# Fitting a minibinder to a PIN family toxin

A protein surface that mixes positive charges with oily side chains poses an awkward chemical problem. Arginine and lysine need water or polar partners at their tips, while the leucines and aromatic rings beside them are best covered by hydrocarbon. A binder has to accommodate both within a few turns of helix.

The target here, a putative PIN family toxin component of a toxin-antitoxin system from a Bacteroidota bacterium, presents just such a surface. We follow a 69-residue minibinder as a script makes changes to it, comparing each trial with the best design so far, called the baseline. All structures, and all verdicts on whether a change helps binding, are computed rather than measured.

Target sequence: MKTRVILDTNWYISGTINKNSRKLLYQLITNKELEIYYSRELLYEYKDVITRQKFKKHITWNQARRFIKLVIPLLSEINITTKTELSRDKKDNFLLSMAIDAKADYLVSGDPDLLVIKSIGKTKIINMREFKSLISRNH

Starting binder: MEDKEKELKEAKELLKKKGVDISKAKNADELVDLLIKNLLDSEEGRNIIIFFVFGDEKVFKEFKEVVKQ

Modelled complex:
Amino acid sequence: MKTRVILDTNWYISGTINKNSRKLLYQLITNKELEIYYSRELLYEYKDVITRQKFKKHITWNQARRFIKLVIPLLSEINITTKTELSRDKKDNFLLSMAIDAKADYLVSGDPDLLVIKSIGKTKIINMREFKSLISRNH
Amino acid sequence: MEDKEKELKEAKELLKKKGVDISKAKNADELVDLLIKNLLDSEEGRNIIIFFVFGDEKVFKEFKEVVKQ
């Protein structure tokens, strides 16, 4: 009965460095009507991105690691078995594979390369504004 | 800007209520691990975990002093 959701890596990055984004992420991952999936590939991308030079003035790796430790227990792990190459950015193809393997209802992303796909299997690829609108209608 | 002393006092009160002993934590990382293990189930607990996630070793050391009673 829960809505199955994939959040792109950027939402976890934003939640780590920005208080308002963190509040939103927290509301989503504690929402009992949602089941939000992660994978090792997502965690690897999170670590790769958050440790880049441009983030070092906002957050240390130790702070980021502590934050993701808080988040992971509130998520559901999926092991990717499906291979896909639909996105131009090969690093984003694991998100599409997660969506297929988790039978997700939504993949929530702001990335134009994912949004242009619109859907994969039963999964609708939408931005966060659209997603918030859907879940605020009494779900 | 926020009242750090208030946050530390609230954390102490919740740890006391839950019977959580932080004396084993040797650094901020170990403190956060203990808090996640014991406080994750409530919104109040999660807010306290967030406070320490973005704290530093100074905040950890101050908290150890606060809990000594």

In the starting model, the binder's second helix places D29 and D33 against the target's basic R65, R66 and K69, with V32 and I36 adding nonpolar contact. The binder's L40, in the following loop, reaches target P73. Its third helix runs from R46, beside target Y26, to F54, which lies among target R22, I59 and F67.

## Along the third helix

The first trial, F54->W, enlarges the aromatic ring at the end of the binder's third helix, and predicted affinity is far lower. Phenylalanine rests against target R22, I59 and F67 and has a backbone hydrogen bond with Q63. With tryptophan, the binder cannot be placed reliably, which suggests that the site has too little room for a double ring.

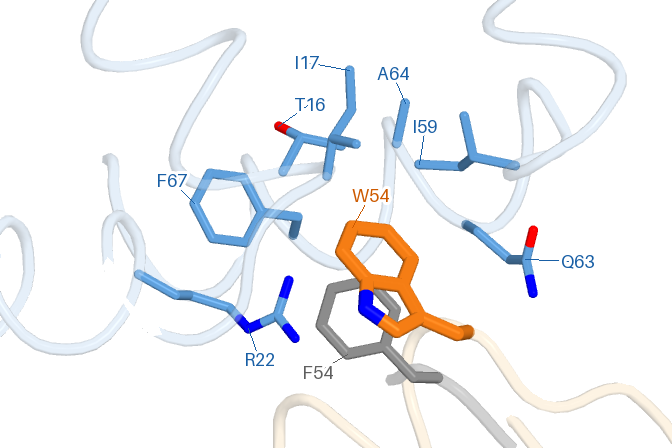
F54->W near target R22, I59, Q63 and F67, with the old side chain in gray, the new one in orange and target residues in blue. Here and below, any dashes link polar atoms that lie close in one sampled model; the discussion ignores those that don't recur across predictions.

Next door, V53->A trims a valine to a single methyl group. The design ranks far better and becomes the baseline. Valine lies against target R66 and F67; alanine gives up F67, stays on R66 and gains a backbone hydrogen bond with it. Farther along, binder R46 now reaches target L74. Removing the branched side chain probably lets the helix settle more snugly.

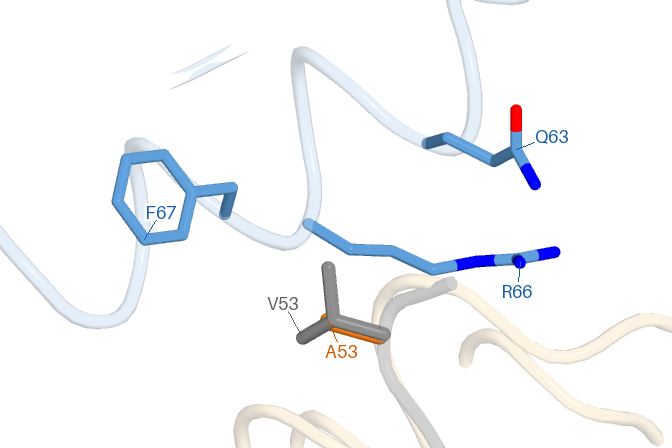
V53->A beside target Q63, R66 and F67.

With A53 in place, N47->V swaps a polar side chain on the same helix for a nonpolar one, and the modelled interface deteriorates sharply. Asparagine only grazes target Y26, and valine makes no consistent contact. So small a difference does not explain so large a loss.

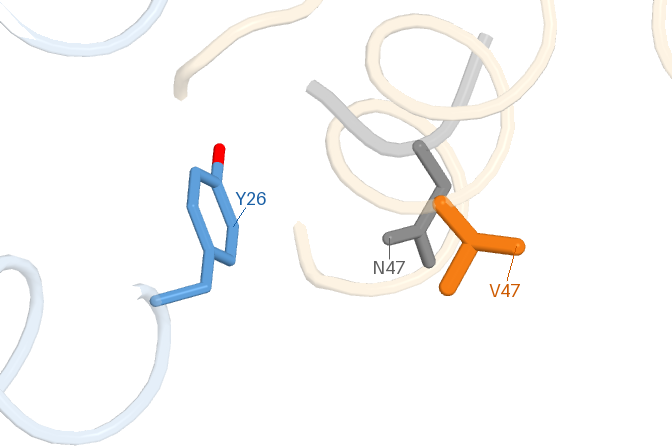
N47->V with target Y26.

The trial F54->L puts a smaller, nonaromatic residue at the helix end, and it ranks far worse. Leucine keeps the contacts with target R22 and F67 and the backbone hydrogen bond with Q63, but loses I59. Being hydrophobic is apparently not enough: together with the tryptophan result, this points to a space that suits the size and flat shape of a phenyl ring.

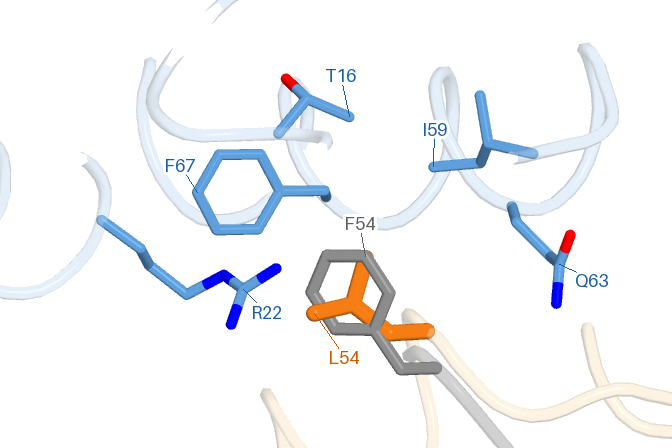
F54->L among target T16, R22, I59, Q63 and F67.

## Facing the target's basic helix

Two large aromatics arrive with D29->Y/F52->W, in the binder's second and third helices. Predicted affinity is much lower. In the baseline, D29 forms salt bridges with target R65 and R66, while F52 only brushes R66. The variant has no dependable bound arrangement. Lost charge pairing is a plausible cause, but the effects of the two changes cannot be separated.

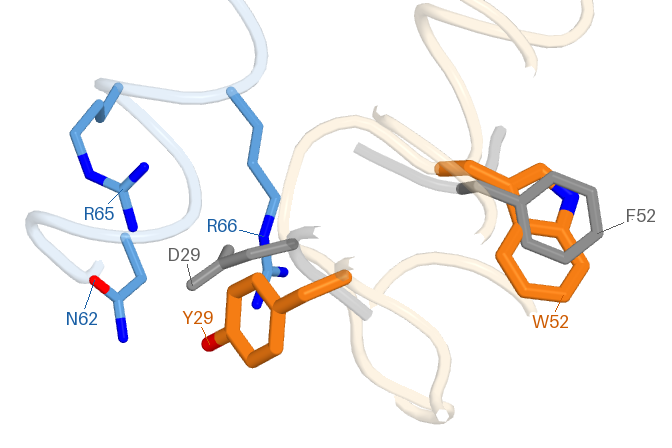
D29->Y/F52->W, laid onto the earlier design's pose, near target N62, R65 and R66.

I36->A/E43->Y shrinks a side chain on the second helix and adds a ring early in the third. This design ranks far worse. Binder I36 normally covers target K69 and L70, whereas E43 hardly meets target Y26; after the changes, the model cannot settle on a placement. Alanine would leave less hydrocarbon against the target, although the tyrosine may share the blame.

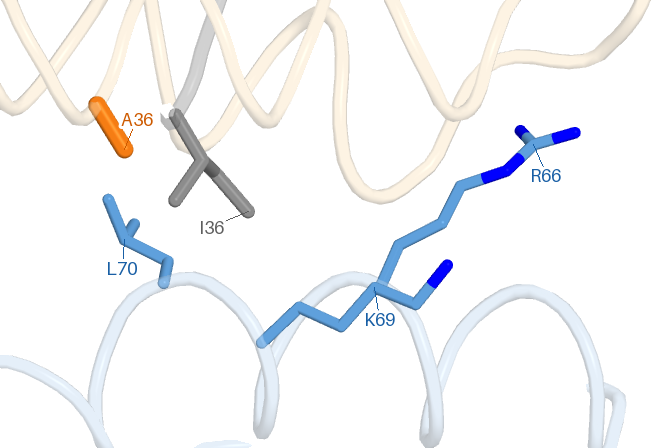
The I36->A change beside target R66, K69 and L70.

On the third helix, I49->M/A53->S makes the modelled interface deteriorate badly. Methionine still touches target L70, as isoleucine does. Serine contacts target R66 and F67 but lacks alanine's backbone hydrogen bond with R66. The effects spread: binder R46 loses its hydrogen bond to target Y26 and its contact with L74, and binder I50 leaves target L70. Either change may have disturbed how the whole helix sits.

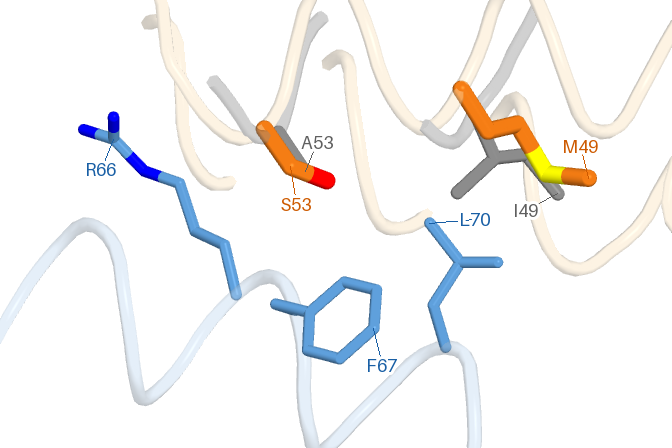
I49->M/A53->S against target R66, F67 and L70.

D29->W alters the second helix alone, and predicted affinity is far lower. The aspartate that pairs with target R65 and R66 is gone, and no convincing complex emerges. Aromatic rings can stack on arginine, but this position seems to prefer a compact carboxylate. Whether charge or size matters more remains open.

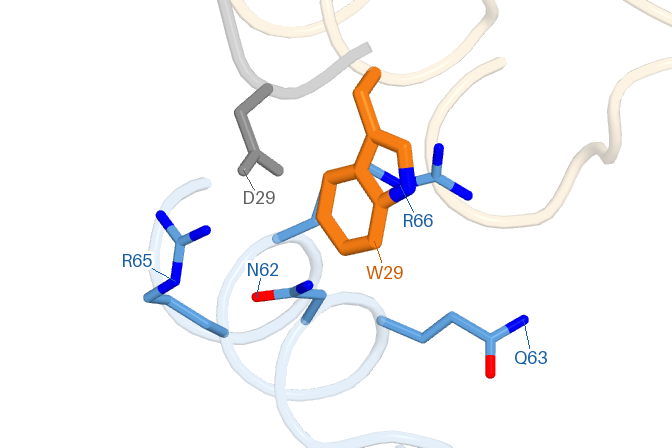
D29->W near target N62, Q63, R65 and R66.

One helical turn away, D33->N replaces an acid with its neutral amide. The ranking is essentially unchanged, and the baseline keeps D33. The salt bridge with target K69 becomes a hydrogen bond, while binder R46 slips off target L74. The lysine appears content with a polar partner of similar shape, charged or not.

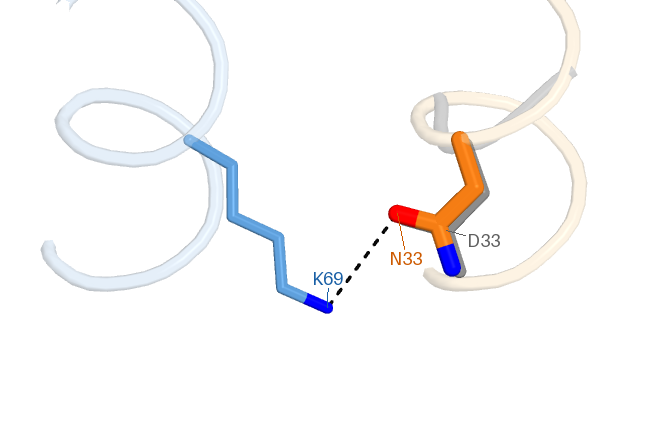
D33->N with target K69.

I36->T/A53->L makes a second-helix position more polar and a third-helix position bulkier, and it ranks far worse. In the baseline, I36 rests on target K69 and L70, and A53 sits close against target R66. The variant's position on the target is uncertain. Crowding by leucine would fit the earlier advantage of alanine over valine, but threonine is also a poorer match for the target's L70.

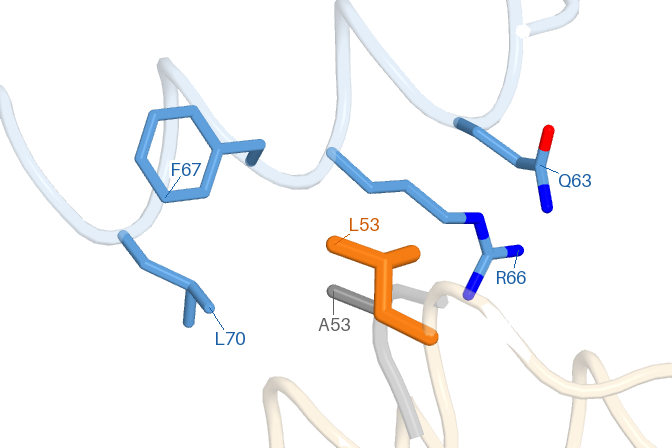
The A53->L change among target Q63, R66, F67 and L70.

## The loop and the patch around target Y26

R46->F exchanges a flexible, charged side chain on the third helix for an aromatic ring. Predicted affinity is higher, and F46 joins A53 in the baseline. Arginine hydrogen bonds to target Y26 and lies against Y26, T30 and L74; phenylalanine instead nestles among target R22, Y26 and L70. A neutral ring plausibly suits these tyrosine and leucine neighbors, and it removes a positive charge from a basic neighborhood.

Nearby binder residues adjust too. L40 gains target L70, and E43 now leans on target Y26 and forms a backbone hydrogen bond with it, while I50 loses touch with that tyrosine.

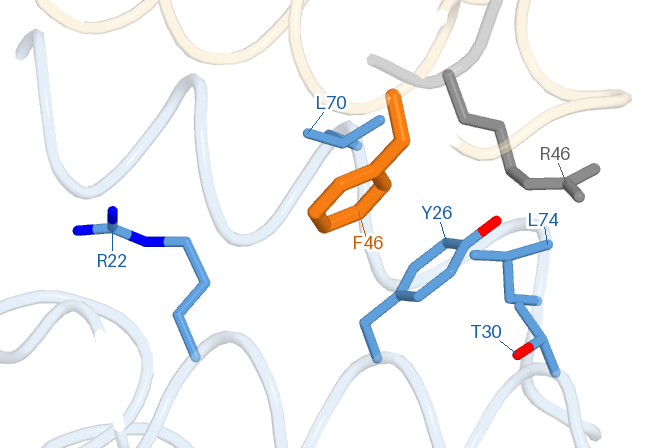
R46->F surrounded by target R22, Y26, T30, L70 and L74.

F46->N/F54->L removes two rings from the third helix, and the modelled interface deteriorates severely. One ring had covered target R22, Y26 and L70, the other R22, I59, Q63 and F67. Without them, no trustworthy docking is found. Leucine at binder position 54 was already costly on its own, so this trial says little about the asparagine.

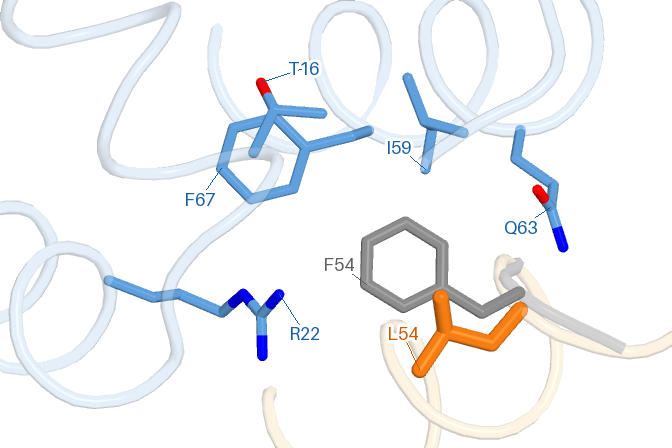
The F54->L change, laid onto the earlier design's pose, with target T16, R22, I59, Q63 and F67.

In the loop between the second and third helices, L40->A ranks worse. Leucine spans target L70, P73 and L74, whereas alanine barely reaches L70. The likely cost is leaving that nonpolar patch uncovered, a reminder that loops can contribute useful packing.

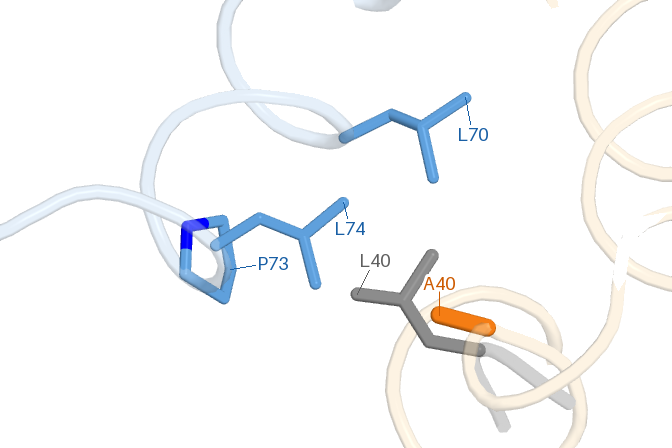
L40->A opposite target L70, P73 and L74.

With L40->G/F54->N, the loop side chain disappears and the third helix ends in a polar residue. Predicted affinity is far lower. Binder L40 had covered target L70, P73 and L74, and F54 had filled the space by target I59 and F67; the variant finds no reliable seat. Stripping hydrocarbon from both places probably explains this, in keeping with the single changes at each.

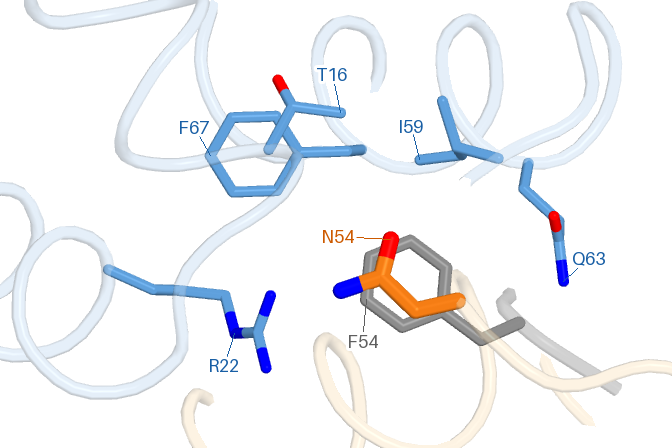
The F54->N change near target T16, R22, I59, Q63 and F67.

## Around target R22, R66 and F67

A28->M/I50->V lengthens a side chain on the second helix and shortens one on the third. The modelled interface improves, and both changes enter the baseline. Methionine lies against target R66, which alanine scarcely reaches. Valine retains isoleucine's contacts with target R22 and F67 but releases L70, and binder F54 gains target T16. Methionine may cover the arginine's hydrocarbon stem, and valine may give the helix room to settle, but neither is tested alone.

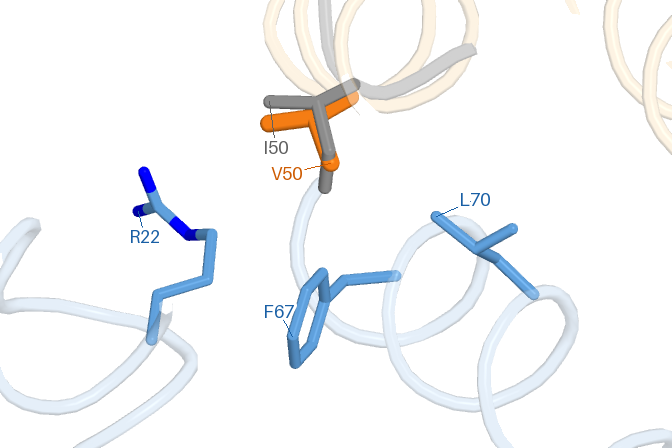
The I50->V change beside target R22, F67 and L70.

F46->L/I49->A reduces two nonpolar side chains on the third helix, and the design ranks far worse. Phenylalanine sits against target R22, Y26, L70 and L74, while leucine only skims T30, L70 and L74. Alanine at binder position 49 still meets target L70. Elsewhere, binder L40 loses target L74, and binder E43 and A53 lose their backbone hydrogen bonds with target Y26 and R66, respectively. The contacts point toward the missing ring, though the smaller residue at 49 could contribute.

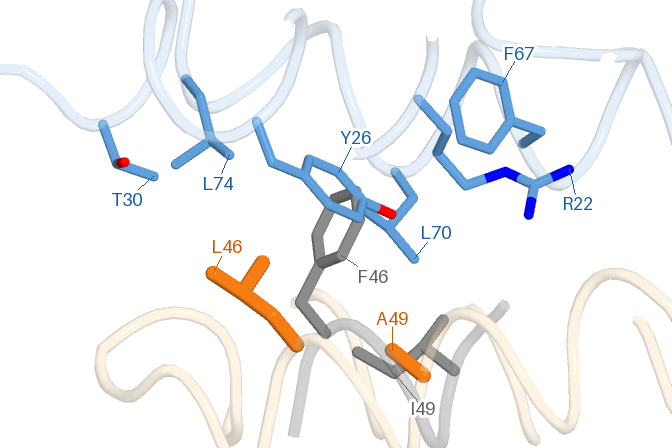
F46->L/I49->A with target R22, Y26, T30, F67, L70 and L74.

F54->E/E57->L puts an acid at the end of the third helix and removes one from the fourth. Predicted affinity is much lower. The new glutamate forms a salt bridge with target R22 and keeps the backbone hydrogen bond with Q63, but the ring's packing against T16, I59, F67 and their neighbors is lost, and the binder shifts. Binder E57 only grazes target R66, and its replacement has no lasting contact. A new salt bridge seems poor compensation for vacating a largely nonpolar pocket.

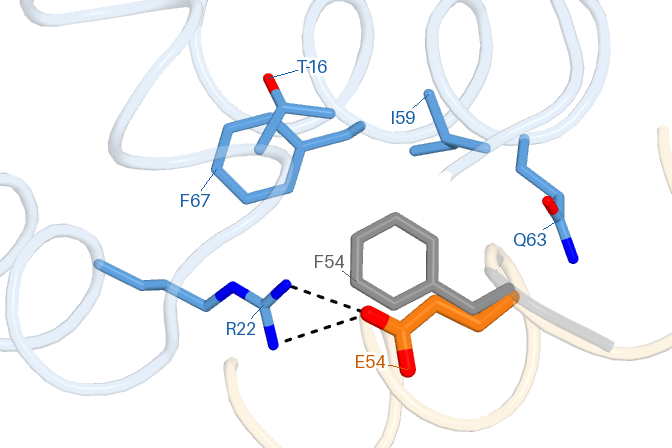
The F54->E change among target T16, R22, I59, Q63 and F67.

E43->V/F54->I places branched, nonpolar residues at opposite ends of the third helix, and the modelled interface deteriorates greatly. Valine touches target K23 and Y26 but lacks glutamate's backbone hydrogen bond with Y26. Isoleucine has backbone hydrogen bonds with target K57 and Q63, yet of the ring's packing partners it keeps only I59.

Other contacts rearrange. Binder E7 pairs with target K19, and binder L40 and D41 form backbone hydrogen bonds with target Y26. Meanwhile binder D29, I36 and L40 lose target R65, K69 and P73, respectively. The new polar contacts apparently do not make up for the fit they replace.

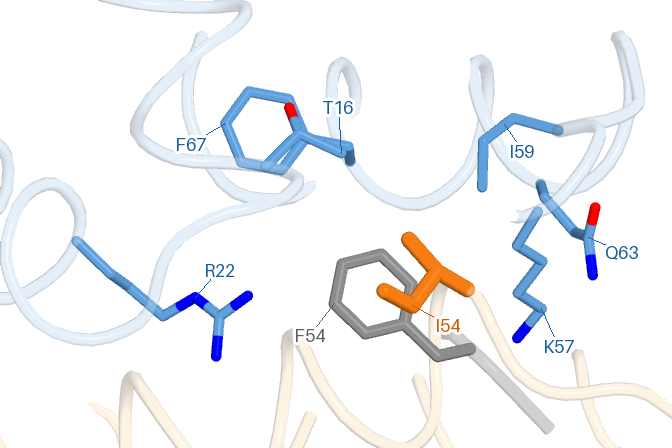
The F54->I change near target T16, R22, K57, I59, Q63 and F67.

## The whole interface

The best design carries A28->M/R46->F/I50->V/V53->A. It ranks far better than the starting binder, and its interface is predicted with confidence.

Final binder: MEDKEKELKEAKELLKKKGVDISKAKNMDELVDLLIKNLLDSEEGFNIIVFFAFGDEKVFKEFKEVVKQ

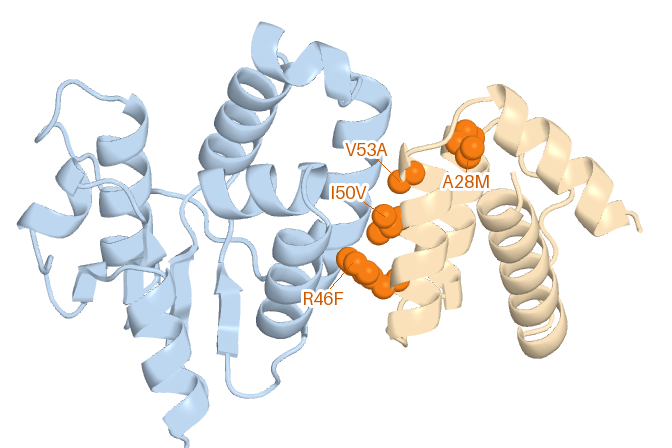
The final complex, with the target in pale blue, the binder in pale orange and the side chains that differ from the start as orange spheres.

The predictions favor a third helix with phenylalanine at binder positions 46 and 54, the first against target R22, Y26, L70 and L74, the second among T16, R22, I59, Q63 and F67. Between them, they favor a small alanine at 53, with I49 and V50 supplying aliphatic contact. Valine at 50 is supported only in combination with methionine at 28. In the loop, leucine at 40 is preferred to alanine for covering target L70, P73 and L74.

Facing the target's basic helix, the favored binder keeps aspartate at 29 for target R65 and R66, and accepts either aspartate or asparagine at 33 for target K69. It also retains isoleucine at 36, although that position was changed only in pairs.

The predictions argue against a bulky aromatic at binder position 29, valine at 47, and growth beyond alanine at 53. Most consistently, they argue against replacing F54: every design that does so, whether with a larger ring, an aliphatic chain or a polar group, ranks far worse.